# A nanobody against ribosomal silencing factor RsfS

The surface this nanobody covers on RsfS, a protein from Chloroflexota, is a sheet of strands bordered by loops and helices, mixing aromatic, aliphatic and charged side chains. Every structure here is a prediction, and every verdict on binding is inferred from those predictions, with nothing measured.

Target sequence: MFIFVQNKEIILDTGKIARLIVDIAADKKAVDIVLLDIGKVTTLADYFVICEGNSDRQIKSIDEGIRKGLKEKDVKMLYHEGIAKSGWVLIDYGDIIVHIFSPEKREYYQLEALWRDATTLLKML

Starting nanobody: QVQLQESGGGLVQPGGSLRLSCAASGSISSIYLMGWYRQPPGKQREWVATIFINGATFYADSVKGRFAISRDNAKNTVYLQMNDLKPEDTAVYYCNARKDKTVSWGQGTQVTVSS

Computed backbone of the complex, before any changes:
């Protein structure tokens, strides 16, 4: 007799999707990975994933890795902004927004400071 | 949902300048990001520039140094200053805004750079 496991392992909830993004970013050697729960402080999204790549090539690798990994899980991307050469990429999944920065752009603009009141769920240096 | 209306498009000679405006139906001071996209004839819509709520700006490589995005919160308007225009900049230009989990788009304004 075969017992089906409930679809939670097949259909990920938003929090587990955000964790998957963190895992992919770490696998692609992203640095300073931060997972924020922002749903309590804004209607913009439920989670932010913020990380940085040390080169244009690494930013591109992180971006492509996340997009491919989530496509394999049938997670629909709403849209994609930026390019690695600009020092910023945004991947919009509706409930989750992913930011990939160069170190220079992350330090200069400090977009993370907008969310200092959010709950940090994970920080990976 | 924010309503957006672009204006300022037109016909311009190569090397010329245009300023596009994107007027919002309400306050933009709380809008996380606004930006410009363009759709060249027969091509897919492509990202041009983004401005964040805190004033941070980012540009596509093809327009960097020639285009400048800005916002005027008092007028609820985002601008795209386009300098040194080239025939390949010919497109319908769309502005967008993300205030919540959805994205709002304008109807577009035509920019034609004649050569």
């Amino acid at each position: 007799m075969f017992i089906f496991v409930q679809n939670k392992e097949i259909i990920l909830d938003t929090g587990k999707i955000a964790r998957l993004i963190v895992d992919i970013a770490a696998d692609k050697k992203a640095v300073d990975i931060v997972l924020l729960d922002i749903g309590k402080v804004t209607t913009l999204a439920d989670y932010f994933v913020i990380c940085e790549g040390n080169s244009d090539r690494q930013i591109k690798s992180i971006d492509e890795g996340i997009r491919k990994g989530l496509k394999e899980k049938d997670v629909k991307m709403l849209y994609h902004e930026g390019i690695a050469k600009s020092g910023w990429v945004l991947i919009d999944y509706g409930d989750i927004i992913v930011h990939i920065f160069s170190p220079e752009k992350r330090e200069y603009y400090q977009l993370e400071a907008l969310w200092r009141d959010a709950t940090t769920l994970l920080k990976m240096l | 949902q924010v309503q957006l209306q672009e204006s300022g498009g037109g016909l311009v000679q190569p090397g010329g300048s245009l300023r596009l405006s994107c007027a919002a139906s309400g306050s933009i001071s709380s809008i996380y990001l606004m930006g410009w996209y363009r759709q060249p004839p027969g091509k897919q819509r492509e990202w041009v520039a983004t401005i964040f709520i805190n004033g941070a700006t980012f540009y596509a490589d093809s327009v960097k140094g020639r285009f400048a995005i800005s916002r005027d919160n008092a007028k609820n308007t985002v601008y795209l200053q386009m300098n040194d225009l080239k025939p390949e900049d010919t497109a319908v230009y769309y502005c967008n805004a993300r205030k919540d989990k959805t994205v709002s788009w304008g109807q577009g304004t035509q920019v034609t750079v004649s050569s």

Both chains are numbered sequentially, without an antibody numbering scheme. Each step makes substitutions in the parent, the best nanobody so far. Residues belong to the nanobody unless marked as the target's.

## Across the three CDRs

Problem: Step 1 makes L33→P in CDR1. What does a proline do here?

Solution: The variant is about as good a predicted binder as the parent, which stays. L33 only grazes target E81 and L90, whereas proline rests against target W88 and L90. I31 gains contacts, but Y32 loses target F48 and H99, so gains and losses may cancel.

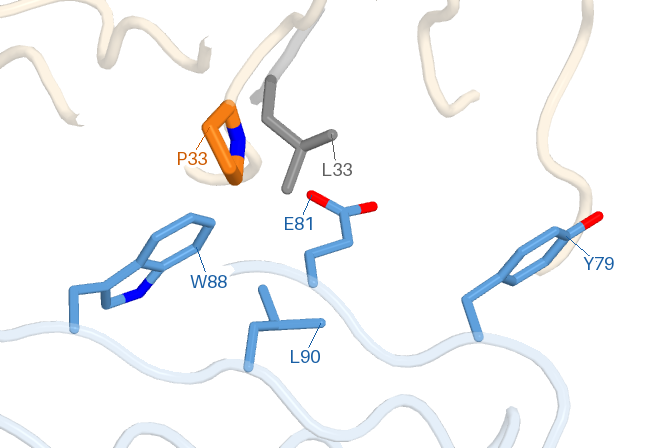
L33→P near target W88 and L90, with the old side chain gray, the new one orange and target residues blue. Only one of the repeated predictions is pictured each time, with dashes for its possible hydrogen bonds; the discussion ignores those that don't recur across predictions.

Problem: Step 2 tries N54→M + R98→T. How does the pair fare?

Solution: It gives a much poorer predicted binder, with no reliable pose, and is dropped. In the parent, CDR2's N54 hydrogen-bonds to the backbone of target Y109. CDR3's R98 forms a salt bridge with target D92 and hydrogen-bonds to the backbone of target L44 and G94. Threonine lacks arginine's reach and charge, a plausible cause, though either substitution could be responsible.

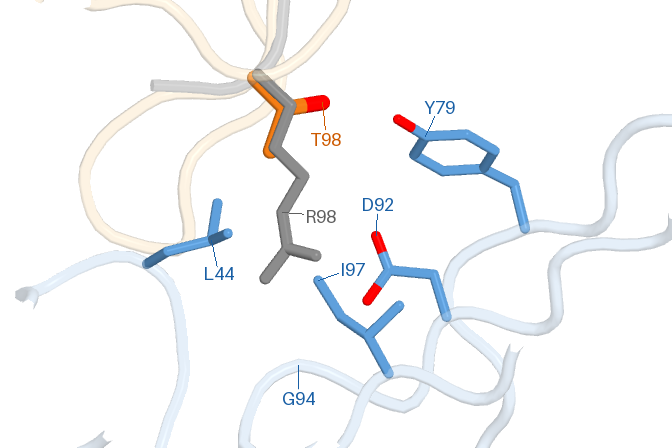
R98→T laid onto the parent's pose, near target L44, D92 and G94.

Problem: What follows from Y32→Q + A56→F in step 3?

Solution: A far poorer predicted binder results, again without a trustworthy pose, so the parent stays. Y32 lies against target L44, F48 and W115 and hydrogen-bonds to target H99, while CDR2's small A56 meets target Y109. Losing the first ring or making room for the new one could be costly.

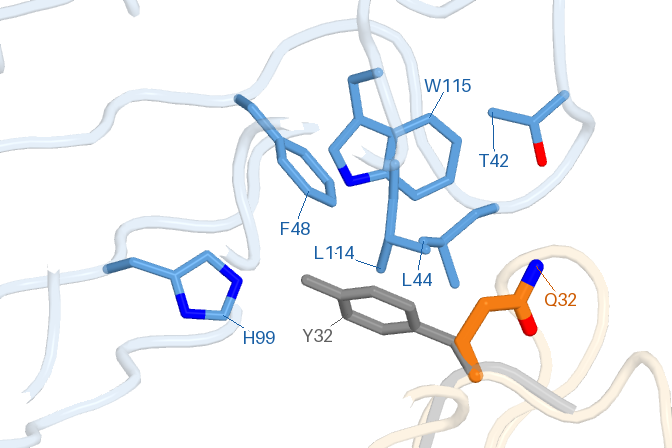
Y32→Q laid onto the parent's pose, among target L44, F48, H99 and W115.

## CDR2 beside target W88 and Y109

Problem: Step 4 introduces two isoleucines, A56→I + F58→I. What happens?

Solution: This is a poorer predicted binder and is discarded. I56 adds target L111 to alanine's contact with target Y109. I58 keeps target W88 but gives up phenylalanine's contacts with target K105 and Y109, and the salt bridge from D61 to target K85 disappears. Two branched side chains may fit this stretch awkwardly.

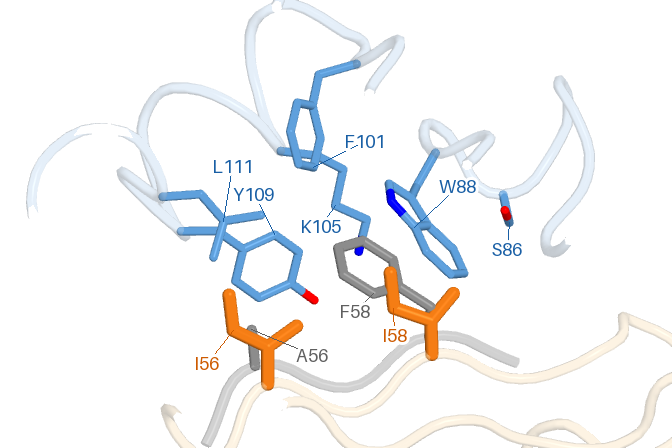
A56→I + F58→I beside target W88, Y109 and L111.

Problem: How does T57→V + F58→P compare in step 5?

Solution: It is neither a better nor a poorer predicted binder to any clear degree, and the parent stays. Position 57 loses its backbone hydrogen bond to target Y109, while P58 still meets target W88 and Y109, though not K105. The D61 salt bridge goes here too. Apparently neither that bridge nor an aromatic ring at 58 is indispensable.

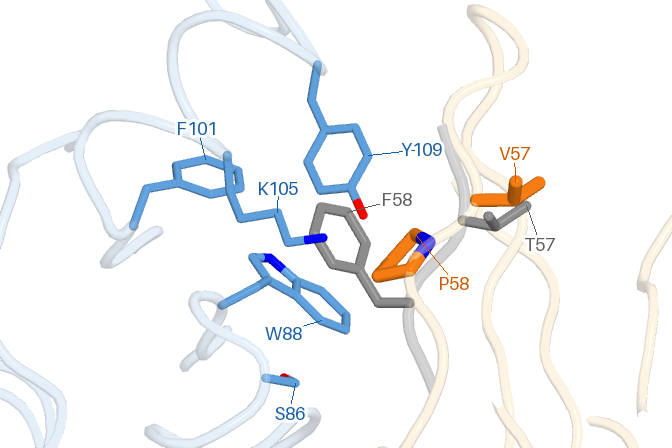
T57→V + F58→P beside target W88 and Y109.

## CDR3 and CDR1 at the target's loops and sheet

Problem: Step 6 alters the charge of CDR3 with N96→D + K101→L. What is the effect?

Solution: The variant is a much poorer predicted binder, cannot be placed with confidence, and is rejected. K101 forms salt bridges with target D46 and D95, which leucine cannot do, and N96 lies close to target E81. Removing a positive charge and adding a negative one probably both suit this acidic surface badly, but their effects are not separated.

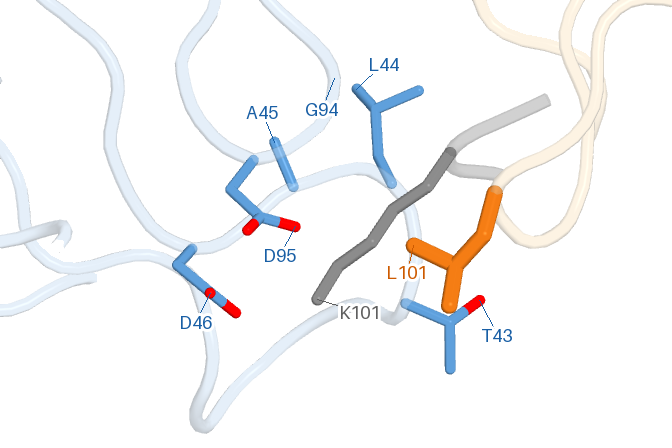
K101→L laid onto the parent's pose, near target D46 and D95.

Problem: Step 7 makes Y32→L alone. How does leucine compare with tyrosine?

Solution: Leucine makes a far poorer predicted binder, with no dependable pose, so tyrosine stays. Although hydrophobic, leucine has neither the broad ring that lies among target L44, F48 and W115 nor a hydroxyl for target H99. This time the loss traces to position 32 itself.

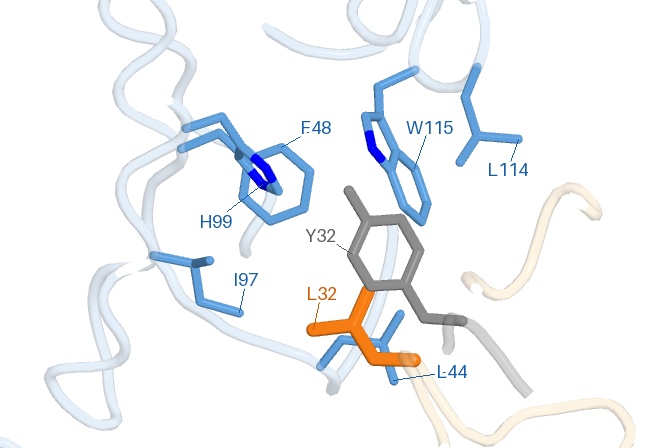
Y32→L among target L44, F48, H99 and W115.

## CDR2 and its neighbors on the sheet

Problem: What does A56→L + F58→Y do in step 8?

Solution: The pair yields a poorer predicted binder and is set aside. L56 contacts target E107, Q110 and L111, and Y58 contacts target W88, F101 and E107. Both leave target Y109, as does T57's hydrogen bond. Every enlargement of position 56 so far accompanies a decline, hinting at limited room, though none is tested alone.

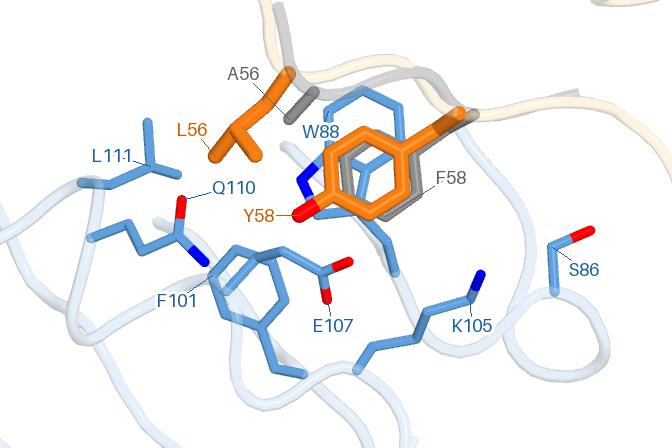
A56→L + F58→Y near target W88, F101, E107 and L111.

Problem: Step 9 makes F52→M in CDR2. How does a flexible chain compare with a ring?

Solution: The variant is a better predicted binder and becomes the parent. Methionine touches the same target residues as phenylalanine: W88, H99 and L111. Nearby, Y32 gains target I97 and L111 and L33 settles against target L90, although T57 loses its hydrogen bond. The pliable side chain may let its neighbors fit more closely.

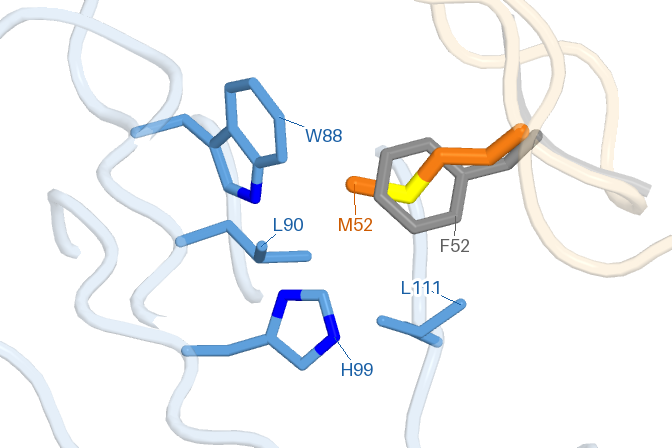
F52→M among target W88, H99 and L111.

Problem: With M52 in place, what comes of Y32→L + T57→W in step 10?

Solution: A much poorer predicted binder emerges and is not kept. W57 restores the backbone hydrogen bond to target Y109. L32 retains target L44, F48 and W115 but loses target I97, L111 and H99. Given step 7, leucine is the likelier cause.

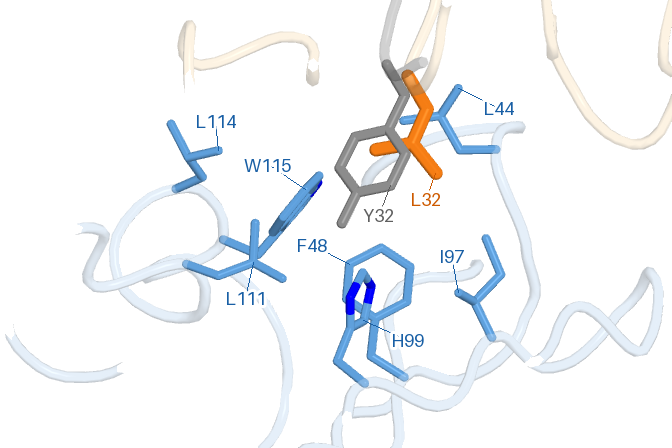
Y32→L with target F48, I97, H99 and L111.

Problem: Step 11 combines F58→H + V103→F. Where does that lead?

Solution: It leads to a far poorer predicted binder, so the parent stays. H58 keeps target W88 and Y109 and hydrogen-bonds to target K105, while CDR3's F103 meets target Y79 as valine does. These contacts hardly explain the drop. Y32 loses target L111 and W115, however, so the cost may lie elsewhere in the interface.

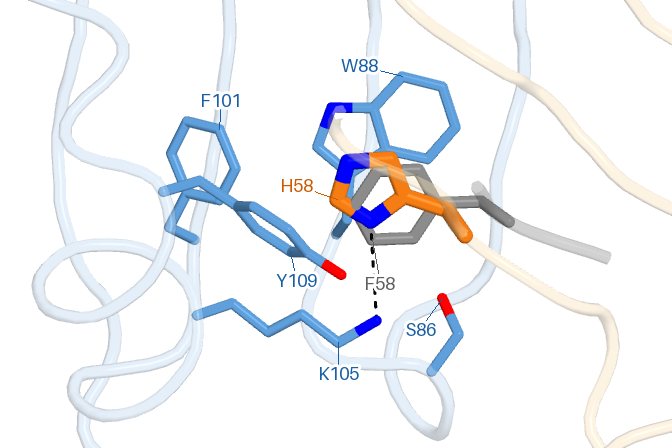
F58→H beside target W88, K105 and Y109.

Problem: How does step 12, A56→G + F58→M, turn out?

Solution: This variant is a better predicted binder, and both substitutions carry forward. G56 only brushes the target. M58 trades target K105 and Y109 for target E81, G82 and L90 while keeping W88, and framework K64 gains a hydrogen bond to target S86. Glycine may free the loop for methionine to lie along the sheet, but neither earns the credit alone.

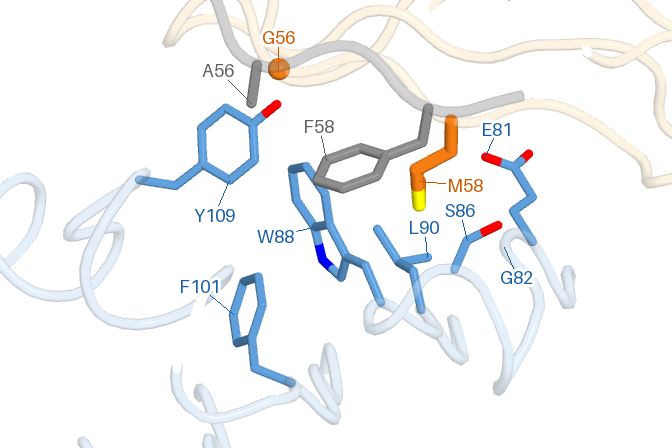
A56→G + F58→M near target E81, G82, W88 and L90.

## The hydrophobic patch around target F48

Problem: Step 13 applies Y32→L to this parent. What happens in the altered setting?

Solution: Once more it is a much poorer predicted binder and is dropped. Leucine holds target L44 and F48 but loses target I97, L114 and the hydrogen bond to target H99. R98 also lets go of target L44, suggesting that tyrosine helps position CDR3.

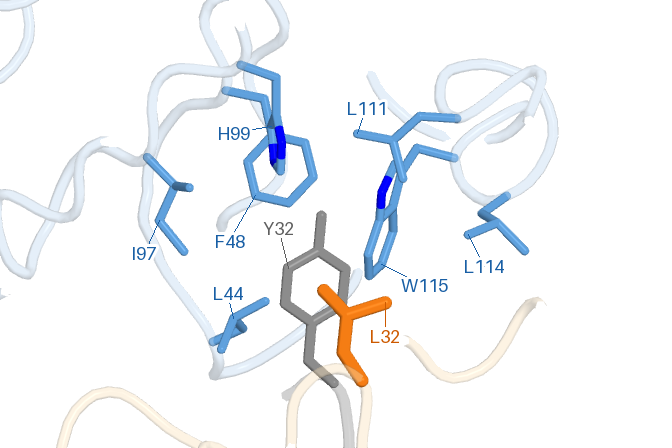
Y32→L with target L44, F48, I97, H99 and L114.

Problem: Step 14 tries Y32→T. What does a small side chain with a hydroxyl do?

Solution: Threonine gives a far poorer predicted binder, and Y32 remains. It contacts target L44 and W115 but misses target F48, I97 and H99, while R98 loses both hydrogen bonds to the target backbone. A hydroxyl seems insufficient without the ring's length and surface.

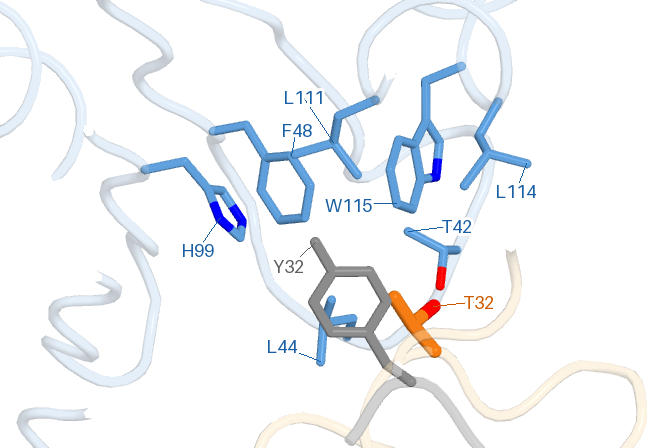
Y32→T with target L44, F48, H99 and W115.

## CDR2 and CDR3 at the rim

Problem: Step 15 makes M52→F + D100→S. What is the result?

Solution: The result is a better predicted binder, which becomes the parent. F52 keeps target W88 and H99 and exchanges target L111 for L90. S100 touches target T43 more lightly than aspartate does, but K101 gains a backbone hydrogen bond to that residue, and N54 one to target Y109. Shedding a negative charge near the acidic loops may help. Since step 9 favors methionine, either serine drives the gain or the preference at 52 depends on its surroundings.

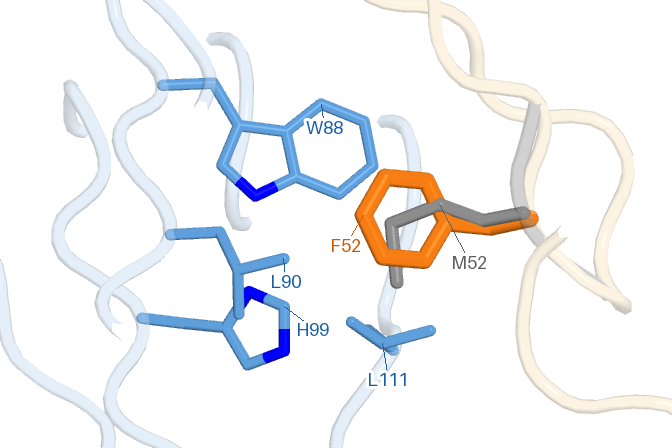
M52→F among target W88, L90, H99 and L111.

Problem: What does N54→A + S100→L bring in step 16?

Solution: It brings a much poorer predicted binder and is rejected. Alanine loses asparagine's hydrogen bond to target Y109 and its contact with target L111. L100 reaches target I38 in a shifted pose, where Y32 leaves target L44 and I97. Either the lost bond or the added bulk could be unseating the nanobody.

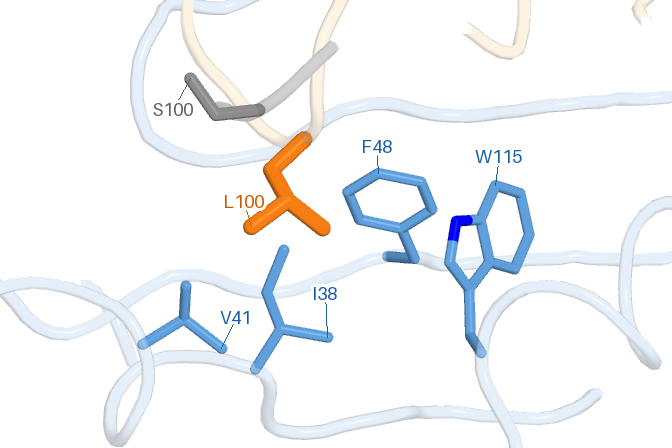
S100→L near target I38 and V41, with the parent laid onto the new pose.

Problem: Step 17 adds two rings to CDR2, N54→Y + T57→F. How do they fare?

Solution: The variant is a poorer predicted binder, so the parent stays. Y54 contacts target L114 but gives up target L111 and the hydrogen bond to target Y109. Y32 and I53 both lose target L114, perhaps displaced by the new tyrosine. F57, like threonine, makes only glancing contact.

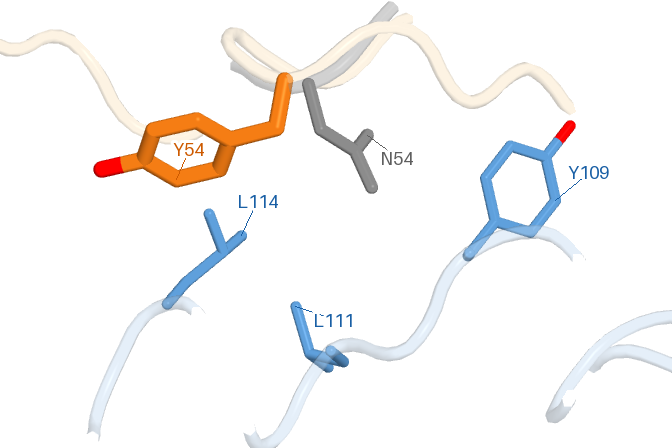
N54→Y beside target Y109, L111 and L114.

## The whole interface

The best design comes from step 15 and differs from the start by A56→G + F58→M + D100→S. It is a far better predicted binder than the starting nanobody, with a confidently modelled interface.

Final nanobody: QVQLQESGGGLVQPGGSLRLSCAASGSISSIYLMGWYRQPPGKQREWVATIFINGGTMYADSVKGRFAISRDNAKNTVYLQMNDLKPEDTAVYYCNARKSKTVSWGQGTQVTVSS

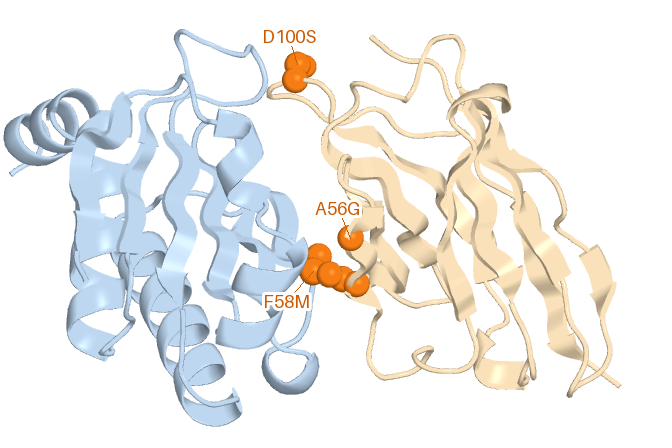
The final complex, with the target pale blue, the nanobody pale orange and side chains that differ from the start as orange spheres.

The predictions most clearly favor tyrosine at 32, its ring on the hydrophobic patch around target L44, F48, I97 and W115 and its hydroxyl bonded to target H99. They also favor keeping R98 and K101, positive side chains facing target D92, D46 and D95, although the evidence comes from paired substitutions.

Over target W88, the models accept phenylalanine or methionine at 52 and favor methionine at 58 together with glycine at 56. Asparagine suits 54, where it bonds to the target backbone, and small, neutral serine suits 100. Y37 and T50, never varied, supply hydrogen bonds to target E81.

Above all, the predictions argue against smaller side chains at 32. More tentatively, they disfavor bulk at 54, 56 and 100, and any loss of positive charge from CDR3.